# Fitting a minibinder to RecX

A tryptophan sits in a loop near the start of RecX, a regulatory protein from the Vibrionaceae. Its broad indole ring marks one side of a site that also includes leucines, a tyrosine and a run of lysines and arginines. Our binder is an 87-residue miniprotein with three helices. All structures here are computed, and every effect on binding is an estimate from those models that no experiment has tested.

Target sequence: MGLLARRDHSELELRQKLAQKQYPSEDIDTAIEHCFYHGWIDDKRFAESMLRQGVLKGHGWQRICFDAKRKGISTPLLETAQENQQHDWYALAKELAVRRFGDYDGVLPEADFKQRSKWMRYLQSRGFNFDQINYALSSSD

Starting binder: MSEERARALMSTSERLIRRAERALRRGGIDALVDISAEILAFAMAVEDELEEEEEEEEEEEEEERLKRQTDELWRFFLALIREPRAQ

Modelled complex:
């Protein structure tokens, strides 16, 4: 058991794996029911884990929601996790920008407009929205 | 995946199967539940690792054996959870 990184799994992940093994849907339903009963899978717990891991990876809300939907986790369920965990997406975007691009005190000179565009695209790819990106790249007063 | 890692995972899988066989023959509820939980966790972790290997490299012979053994683990998992004593 210490040879592998263990993690929570979603209902959808288990369903897909068993379907890939070609088990009939009756057997899959039975397995899922037992896993829920024993607490071996729990989408609410999985959503909490996905949110924490996404934040640790430097992902913004949009990226985490996208990744979670692929695992069968609805945005409302992830919103509940966010209400519990209270991540500050503006601060997180700023922290990532400082770590990646260095600290700076204001609007870049016009000659560096290409550089700002590259930084914005990077932060957008990490899942931050326009307001968060602008905050992350603005000066601290 | 290295041959050494695949053999270690195979060894663990074989121990889990022996525990499952004992639990099915004479185990109480706690033994059935415990081995079911361990098999589920282990099988899913192996599946995650095997999926990554398929995307990166061609399979090795030991990896194919591990895939077949993992199919056996899933068979035991489904047998264990269908056991009336475990419900």
């Amino acid at each position: 058991m210490g040879l592998l990184a263990r993690r929570d799994h979603s209902e959808l992940e288990l369903r897909q794996k068993l379907a890939q093994k070609q088990y009939p849907s009756e057997d899959i339903d039975t397995a899922i029911e037992h896993c829920f009963y024993h607490g071996w899978i729990d989408d609410k717990r999985f959503a909490e884990s996905m949110l924490r891991q996404g934040v640790l990876k430097g992902h913004g809300w949009q990226r985490i929601c996208f990744d979670a939907k692929r695992k069968g986790i609805s945005t409302p369920l992830l919103e509940t996790a966010q209400e519990n965990q209270q991540h500050d997406w503006y601060a997180l975007a700023k922290e990532l920008a400082v770590r990646r691009f260095g600290d700076y005190d204001g609007v870049l000179p016009e000659a560096d407009f290409k550089q700002r565009s590259k930084w914005m695209r990077y932060l957008q790819s990490r899942g931050f929205n326009f307001d968060q990106i602008n905050y992350a790249l603005s000066s601290s007063d | 995946m290295s041959e050494e890692r695949a053999r270690a995972l195979m060894s663990t899988s074989e121990r889990l199967i022996r525990r499952a066989e004992r639990a099915l023959r004479r185990g109480g509820i706690d033994a059935l539940v415990d081995i079911s939980a361990e098999i589920l966790a282990f099988a899913m972790a192996v599946e995650d690792e095997l999926e990554e290997e398929e995307e990166e490299e061609e399979e090795e012979e030991e990896e194919e054996r591990l895939k077949r053994q993992t199919d056996e683990l899933w068979r035991f998992f489904l047998a264990l959870i269908r056991e009336p004593r475990a419900q």

In the starting model, binder helix 1 meets the target's N-terminal loop. Helix 2 reaches from that tryptophan, Trp40, to the target's Lys17 and Lys21, while helix 3 lies against target Tyr23 and its neighbors. Each trial changes the binder and compares the result with the working design, the best version up to that point.

## 1. E47M

E47M is predicted to improve binding, and it enters the working design. Glu47, on binder helix 2, forms salt bridges with the target's Lys17 and Lys21. Methionine gives these up and rests against both lysines instead. A lysine has a long hydrocarbon stem beneath its charge, which plausibly suits a flexible, nonpolar partner. Lys17 also finds a new salt bridge with binder Asp48, although that aspartate now sits near the like-charged target Glu13. Binder Lys67 adds a backbone hydrogen bond with Lys21.

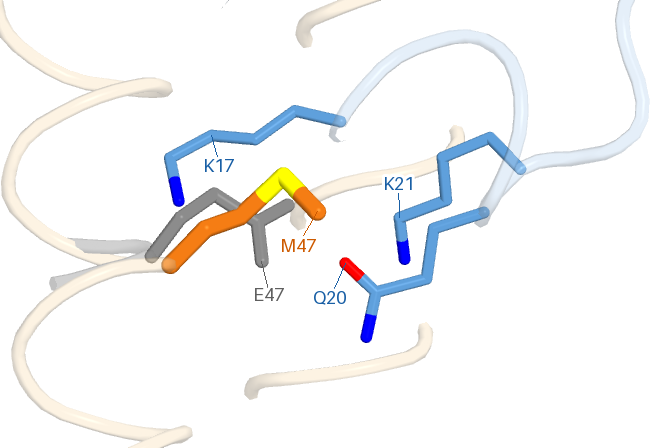
E47M beside target Lys17, Gln20 and Lys21, with the old side chain in gray, the new one in orange and target residues in blue. These views use one predicted model apiece and draw its polar contacts as dashes; a bond that most other predictions lack is treated as absent in the text.

## 2. A37G

With A37G, predicted binding is about the same, so alanine stays. The methyl group of Ala37, on helix 2, lies against target Trp40, and glycine only grazes the ring. This small contact seems to contribute little by itself.

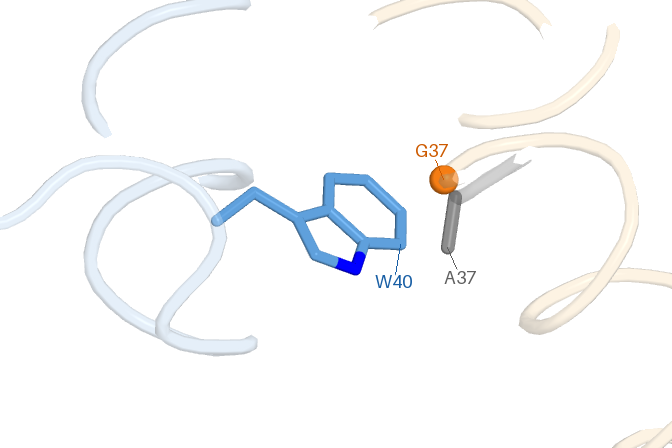
A37G next to target Trp40.

## 3. M47D

M47D makes a poorer predicted binder and is set aside. Where Met47 lies along the target's Lys17 and Lys21, the aspartate variant cannot be placed reliably on RecX, leaving no contacts to interpret. Aspartate offers a complementary charge, but it may be too short and polar to replace methionine's surface.

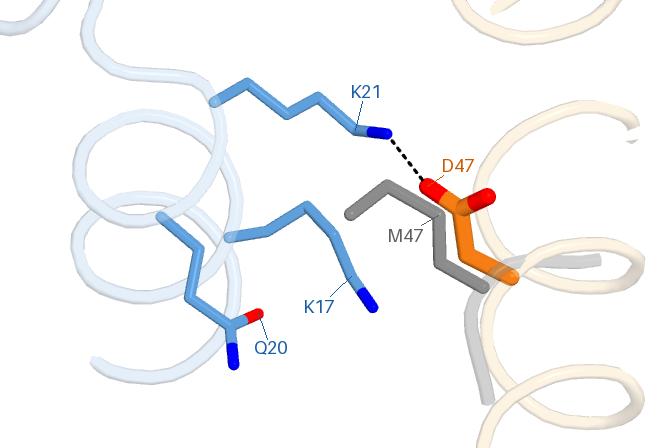
M47D near target Lys17, Gln20 and Lys21.

## 4. L78I

L78I leaves the score essentially level, and Leu78 remains. On helix 3, leucine and isoleucine both touch target Tyr23, and the variant also shows a backbone hydrogen bond between binder Arg75 and that tyrosine. The ring appears content with either branched shape.

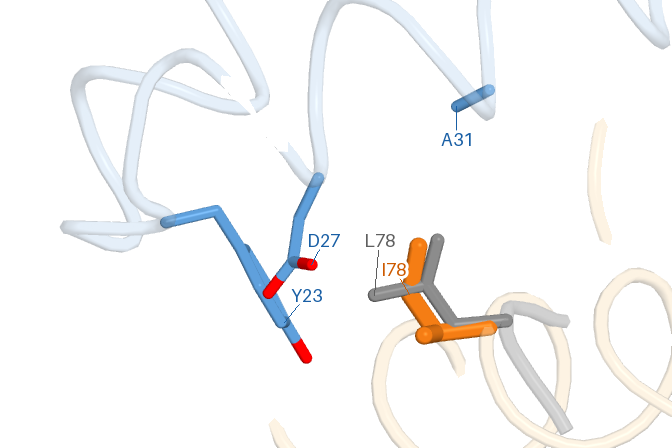
L78I with target Tyr23, Asp27 and Ala31.

## 5. R82H

R82H brings no clear predicted gain or loss and is not kept. Arg82, late in helix 3, forms a salt bridge with target Asp27, whereas the shorter histidine leans on target Thr30. Either the new contact compensates or the salt bridge matters little.

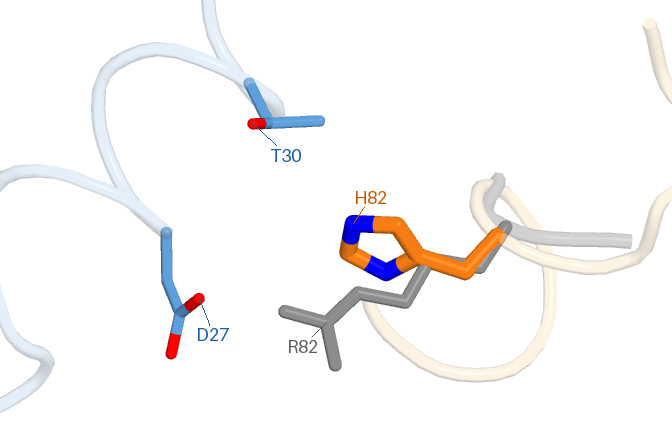
R82H alongside target Asp27 and Thr30.

## 6. L16K and M44E

Together, L16K and M44E cause a large predicted loss, and both are dropped. Leu16, on helix 1, has no consistent contact with RecX in the working design. Met44, on helix 2, nestles among the target's His9, Glu13, Leu14 and Lys17. The variant yields no trustworthy complex. Putting an acid beside Glu13 and the nonpolar Leu14 is a plausible cause, but Lys16 could also disturb the binder's own fold.

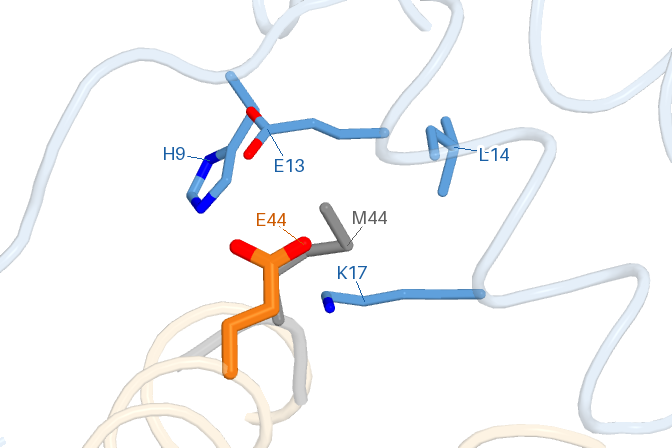
M44E amid target His9, Glu13, Leu14 and Lys17, with the variant overlaid on the earlier design's pose.

## 7. D48Q and L78F

The variant carrying D48Q and L78F is far inferior by the score, so the working design stands. Asp48, on helix 2, forms salt bridges with target Arg7 and Lys17, and Leu78, on helix 3, meets target Tyr23. After the changes, the binder's placement is uncertain. Neutral glutamine would remove the repulsion from target Glu13 but sacrifice the salt bridges, while phenylalanine may crowd a spot that accepts isoleucine. This trial cannot separate the two effects.

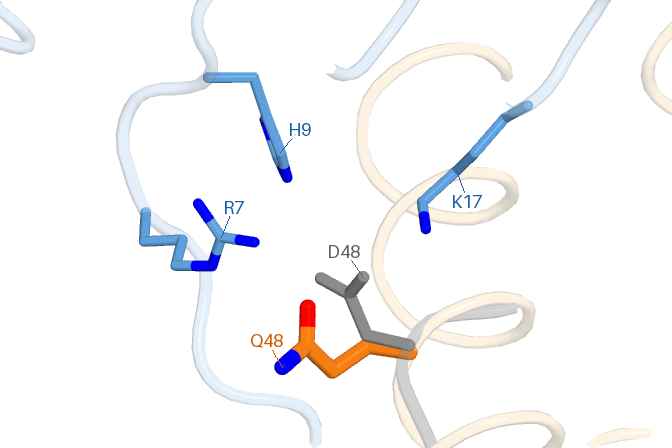
D48Q with target Arg7, His9 and Lys17, shown by superimposing the variant on the earlier design's pose.

## 8. E38Q and F77K

E38Q with F77K is predicted to impair binding severely, and neither is retained. Glu38, on helix 2, makes no lasting contact with the target, while Phe77, on helix 3, presses against target Cys35 and Trp40. No dependable binding arrangement emerges for the variant. Replacing an aromatic ring with a charge in this nonpolar patch looks the likelier problem, though it is not tested alone.

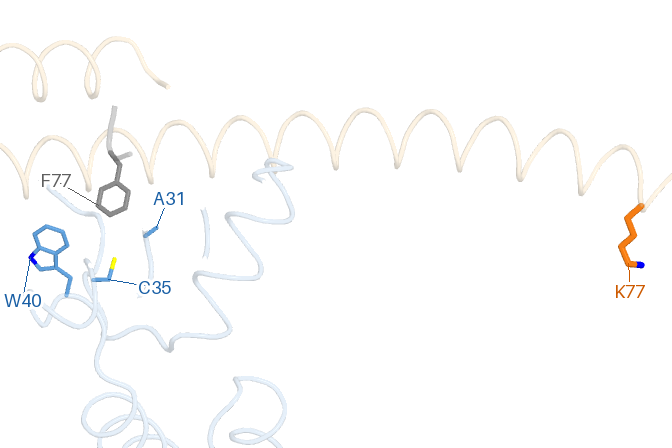
F77K near target Ala31, Cys35 and Trp40, with the variant placed in the earlier design's pose.

## 9. A41H

A41H gives a better predicted binder and joins Met47 in the working design. Both alanine and histidine at this helix 2 position contact target Arg6, and the larger ring may offer the arginine more surface. Nearby, binder Leu40 picks up target Cys35. However, binder Met44 loses touch with target Glu13, and binder Ile81 loses a backbone hydrogen bond with target His34, so the contacts explain the gain only in part.

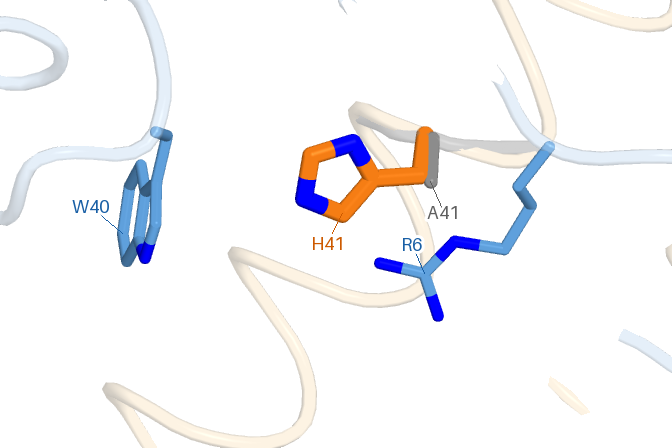
A41H with target Arg6 and Trp40.

## 10. M47D

Tried with His41 present, M47D is a predicted loss, and methionine stays. This time the model shows Asp47 touching target Lys17 and forming a salt bridge with target Lys21. Yet binder Lys67 and Thr70 lose their hydrogen bonds with Lys21, and binder Met44 slips off target Leu14. Although binder Ile81 recovers its bond with target His34, the new charge pair apparently fails to pay for the disruption around it.

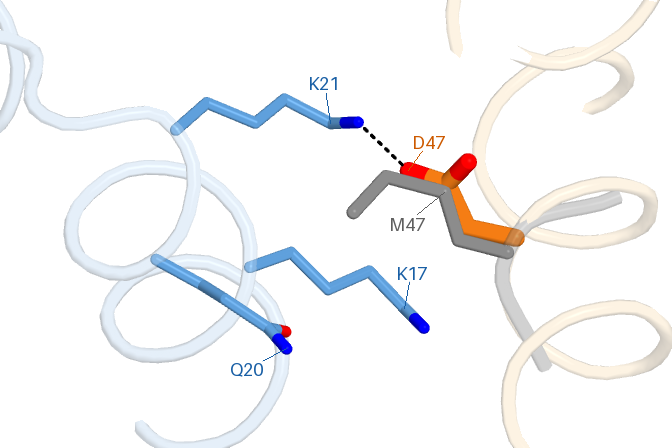
M47D in the His41 design, beside target Lys17, Gln20 and Lys21.

## 11. E38D and R82K

The pair E38D and R82K is superior by the score, and both changes are carried forward. Each preserves its charge. Asp38, on helix 2, has no more regular contact with RecX than the glutamate does, and Lys82, on helix 3, keeps the salt bridge with target Asp27. Next door, binder Ile81 gains a contact with target Thr30 and a backbone hydrogen bond with target His34. Helix 3 may be seated better, but neither change can claim the credit alone.

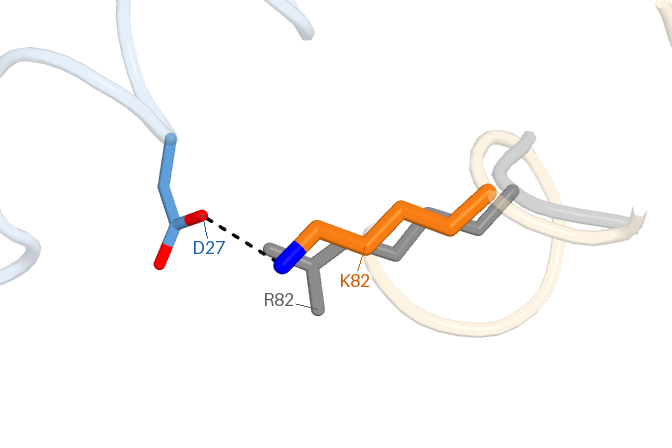
R82K opposite target Asp27.

## 12. E49Q and P84L

Combining E49Q and P84L produces a predicted gain, and the working design takes both. Glu49, on helix 2, only brushes target Leu4, while Gln49 settles against it, perhaps because a neutral side chain sits more easily beside leucine. At the end of helix 3, Pro84 has no consistent partner, and Leu84 lightly touches target His38 and Trp40. Removing proline may also steady the helix.

Other contacts shift too. Binder Phe42, Phe77 and Arg85 gain target Met1, Cys35 and Thr30, respectively, while binder Leu40 loses Cys35 and binder Ile81 loses Thr30 and Ala31. The benefit belongs to the pair.

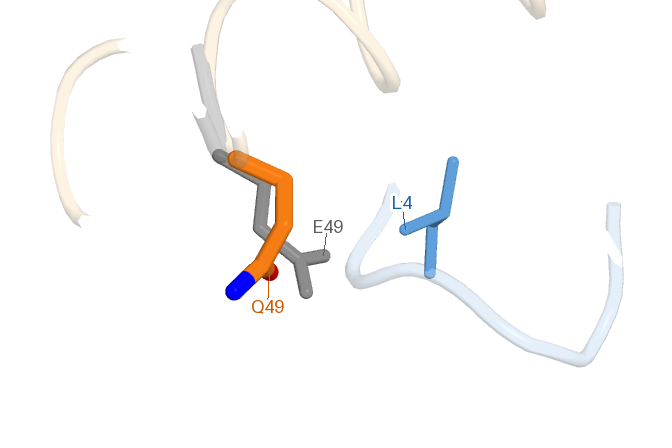
E49Q next to target Leu4.

## 13. A37G and L40F

A37G plus L40F is a poorer predicted binder and goes no further. Both positions are on helix 2, where Gly37 again makes only faint contact with target Trp40. Binder Leu40 touches target Leu14 and Trp40, and phenylalanine extends that reach to target Cys35 and Ile41. Binder His41 also meets Trp40.

Farther away, binder Lys67 loses its backbone hydrogen bond with target Lys21, and binder Arg85 leaves target His34. The bulkier ring may be nudging helix 3 out of position. Since A37G alone was neutral earlier, suspicion falls on L40F, though the combination could be responsible.

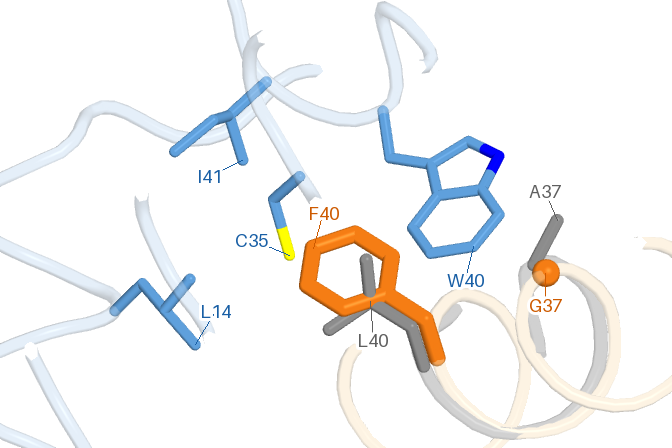
L40F and A37G with target Leu14, Cys35, Trp40 and Ile41.

## 14. M47D

In the current working design, M47D is predicted to impair binding, so Met47 remains. Methionine spans target Lys17 and Lys21, but aspartate engages only Lys17. It forms a salt bridge there as binder Asp48 loses its own, which suggests that the neighboring acids compete. The hydrogen bonds from binder Lys67 and Thr70 to Lys21 disappear again. New contacts of binder Trp74 with Lys17 and binder Ile81 with target Thr30 do not appear to compensate.

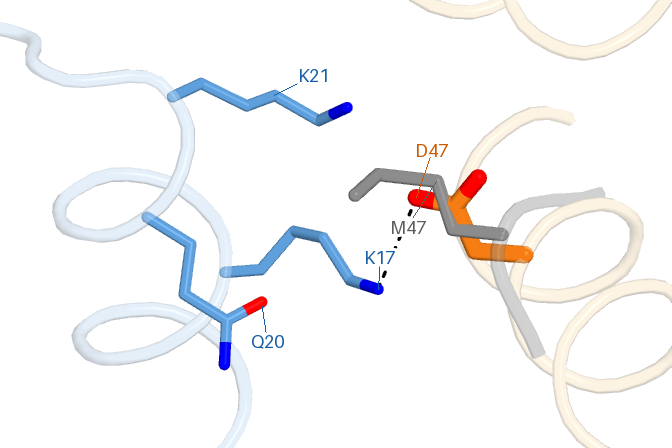
M47D in the Gln49 and Leu84 design, with target Lys17, Gln20 and Lys21.

## 15. V33T and E52A

V33T and E52A together make a much poorer predicted binder, and both are discarded. Val33, on helix 2, rests against target His38. Threonine has a similar shape but swaps a methyl for a hydroxyl, and it merely skims target His38 and Trp40. Position 52, farther along the helix, has no stable target contact as glutamate or alanine. Weaker nonpolar contact at 33 may contribute, but the contacts do not account for so large a drop.

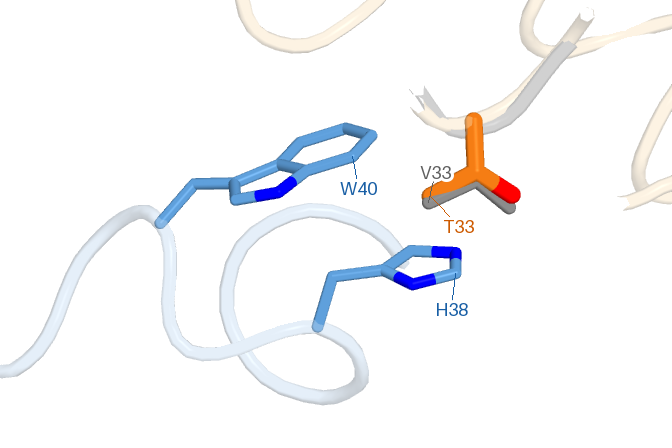
V33T beside target His38 and Trp40.

## 16. Q49H

Q49H is roughly a tie by the score, and glutamine is retained. Histidine keeps this helix 2 position in contact with target Leu4, although binder Phe42 loses its hold on the same leucine. Either largely uncharged side chain seems acceptable here.

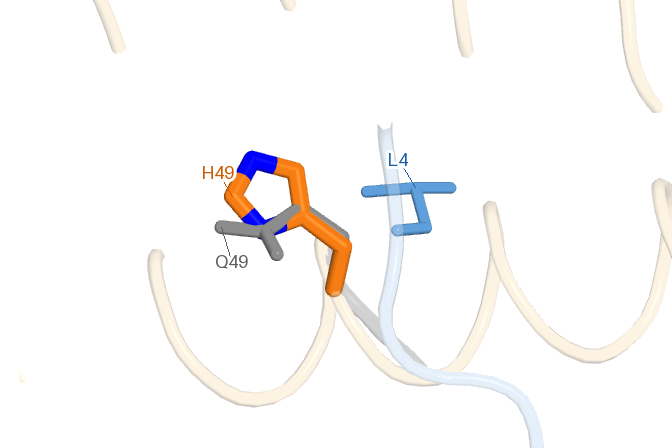
Q49H against target Leu4.

## 17. A37G and M47D

Pairing A37G with M47D is inferior by the score, leaving the working design as it is. Gly37 scarcely reaches target Trp40, while Asp47 forms salt bridges with both target Lys17 and Lys21. Once more, binder Asp48 loses its bridge with Lys17, and binder Lys67 and Thr70 lose their bonds with Lys21. Binder Trp74, Leu78 and Ile81 gain contacts with target Lys17, Asp27 and Thr30, respectively. Because M47D alone is a predicted loss in this same design, it probably explains the result.

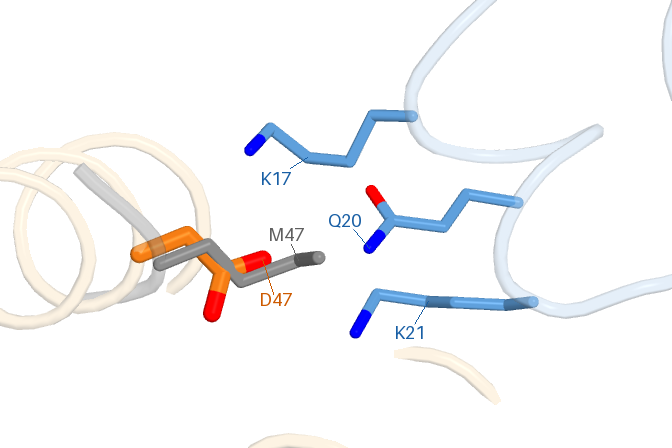
M47D from the variant that also carries A37G, near target Lys17, Gln20 and Lys21.

## 18. R5Y and A37G

R5Y with A37G leaves predicted binding about where it is, and neither is adopted. Arg5, on helix 1, donates a hydrogen bond to the backbone of target Leu3. Tyrosine preserves that bond and lays its ring against the leucine, while Gly37 again loosens the contact with target Trp40. The changes may each be neutral, or small effects may cancel.

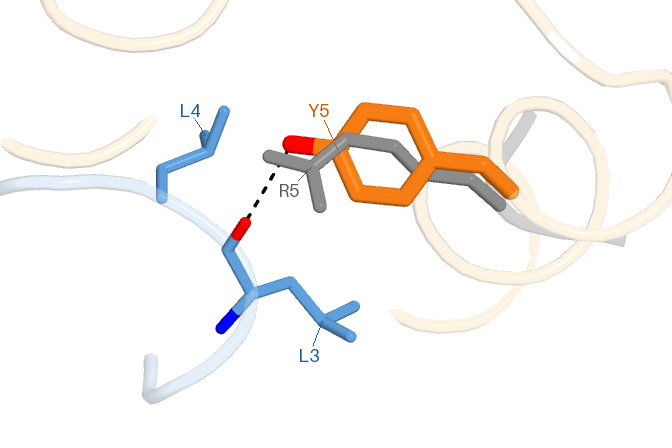
R5Y with target Leu3 and Leu4.

## The resulting design

The best design overall is the one from trial 12, carrying E38D, A41H, E47M, E49Q, R82K and P84L. It is a far better predicted binder than the starting sequence, and its interface is modeled with confidence.

Final binder: MSEERARALMSTSERLIRRAERALRRGGIDALVDISADILHFAMAVMDQLEEEEEEEEEEEEEERLKRQTDELWRFFLALIKELRAQ

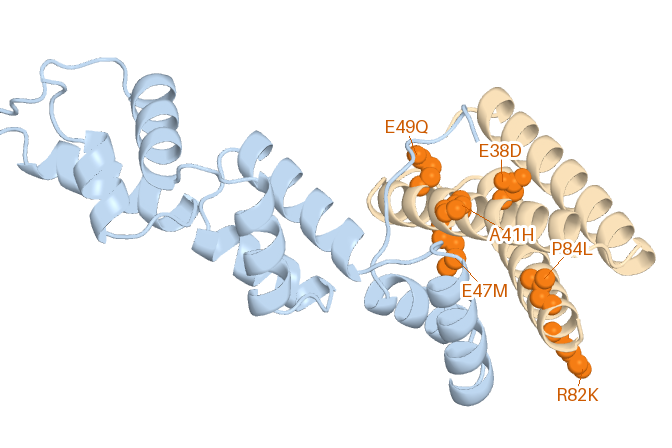
The whole final complex, with RecX in pale blue, the binder in pale orange and side chains that differ from the start as orange spheres.

## What RecX wants from a binder

The predictions favor a nonpolar core. Binder Val33, Leu40 and Phe77 cover the patch around target Cys35, His38 and Trp40, while binder Met44 and Trp74 meet target Leu14. Binder Trp74 and Leu78 lie against target Tyr23, and isoleucine serves about equally at 78. At the target's N-terminal loop, binder Leu9, Phe42 and Ala45 surround Leu4, with glutamine or histidine fitting at 49.

The clearest preference is at binder position 47, where methionine outscores both glutamate and aspartate despite facing two lysines. In the favored models it lies along those lysines while binder Asp48, Glu51 and Asp71 supply the negative charge, and Lys67 and Thr70 provide hydrogen bonds. Histidine is favored over alanine at 41, though it is not a prominent contact in the final model. Asp38 with Lys82, and Gln49 with Leu84, are supported only as pairs. Position 37 tolerates alanine or glycine.

Above all, the predictions argue against an acid at 47. More tentatively, since these changes come in pairs, they discourage charges at 44 or 77, a polar group at 33, larger rings at 40 or 78, and removing the charge at 48.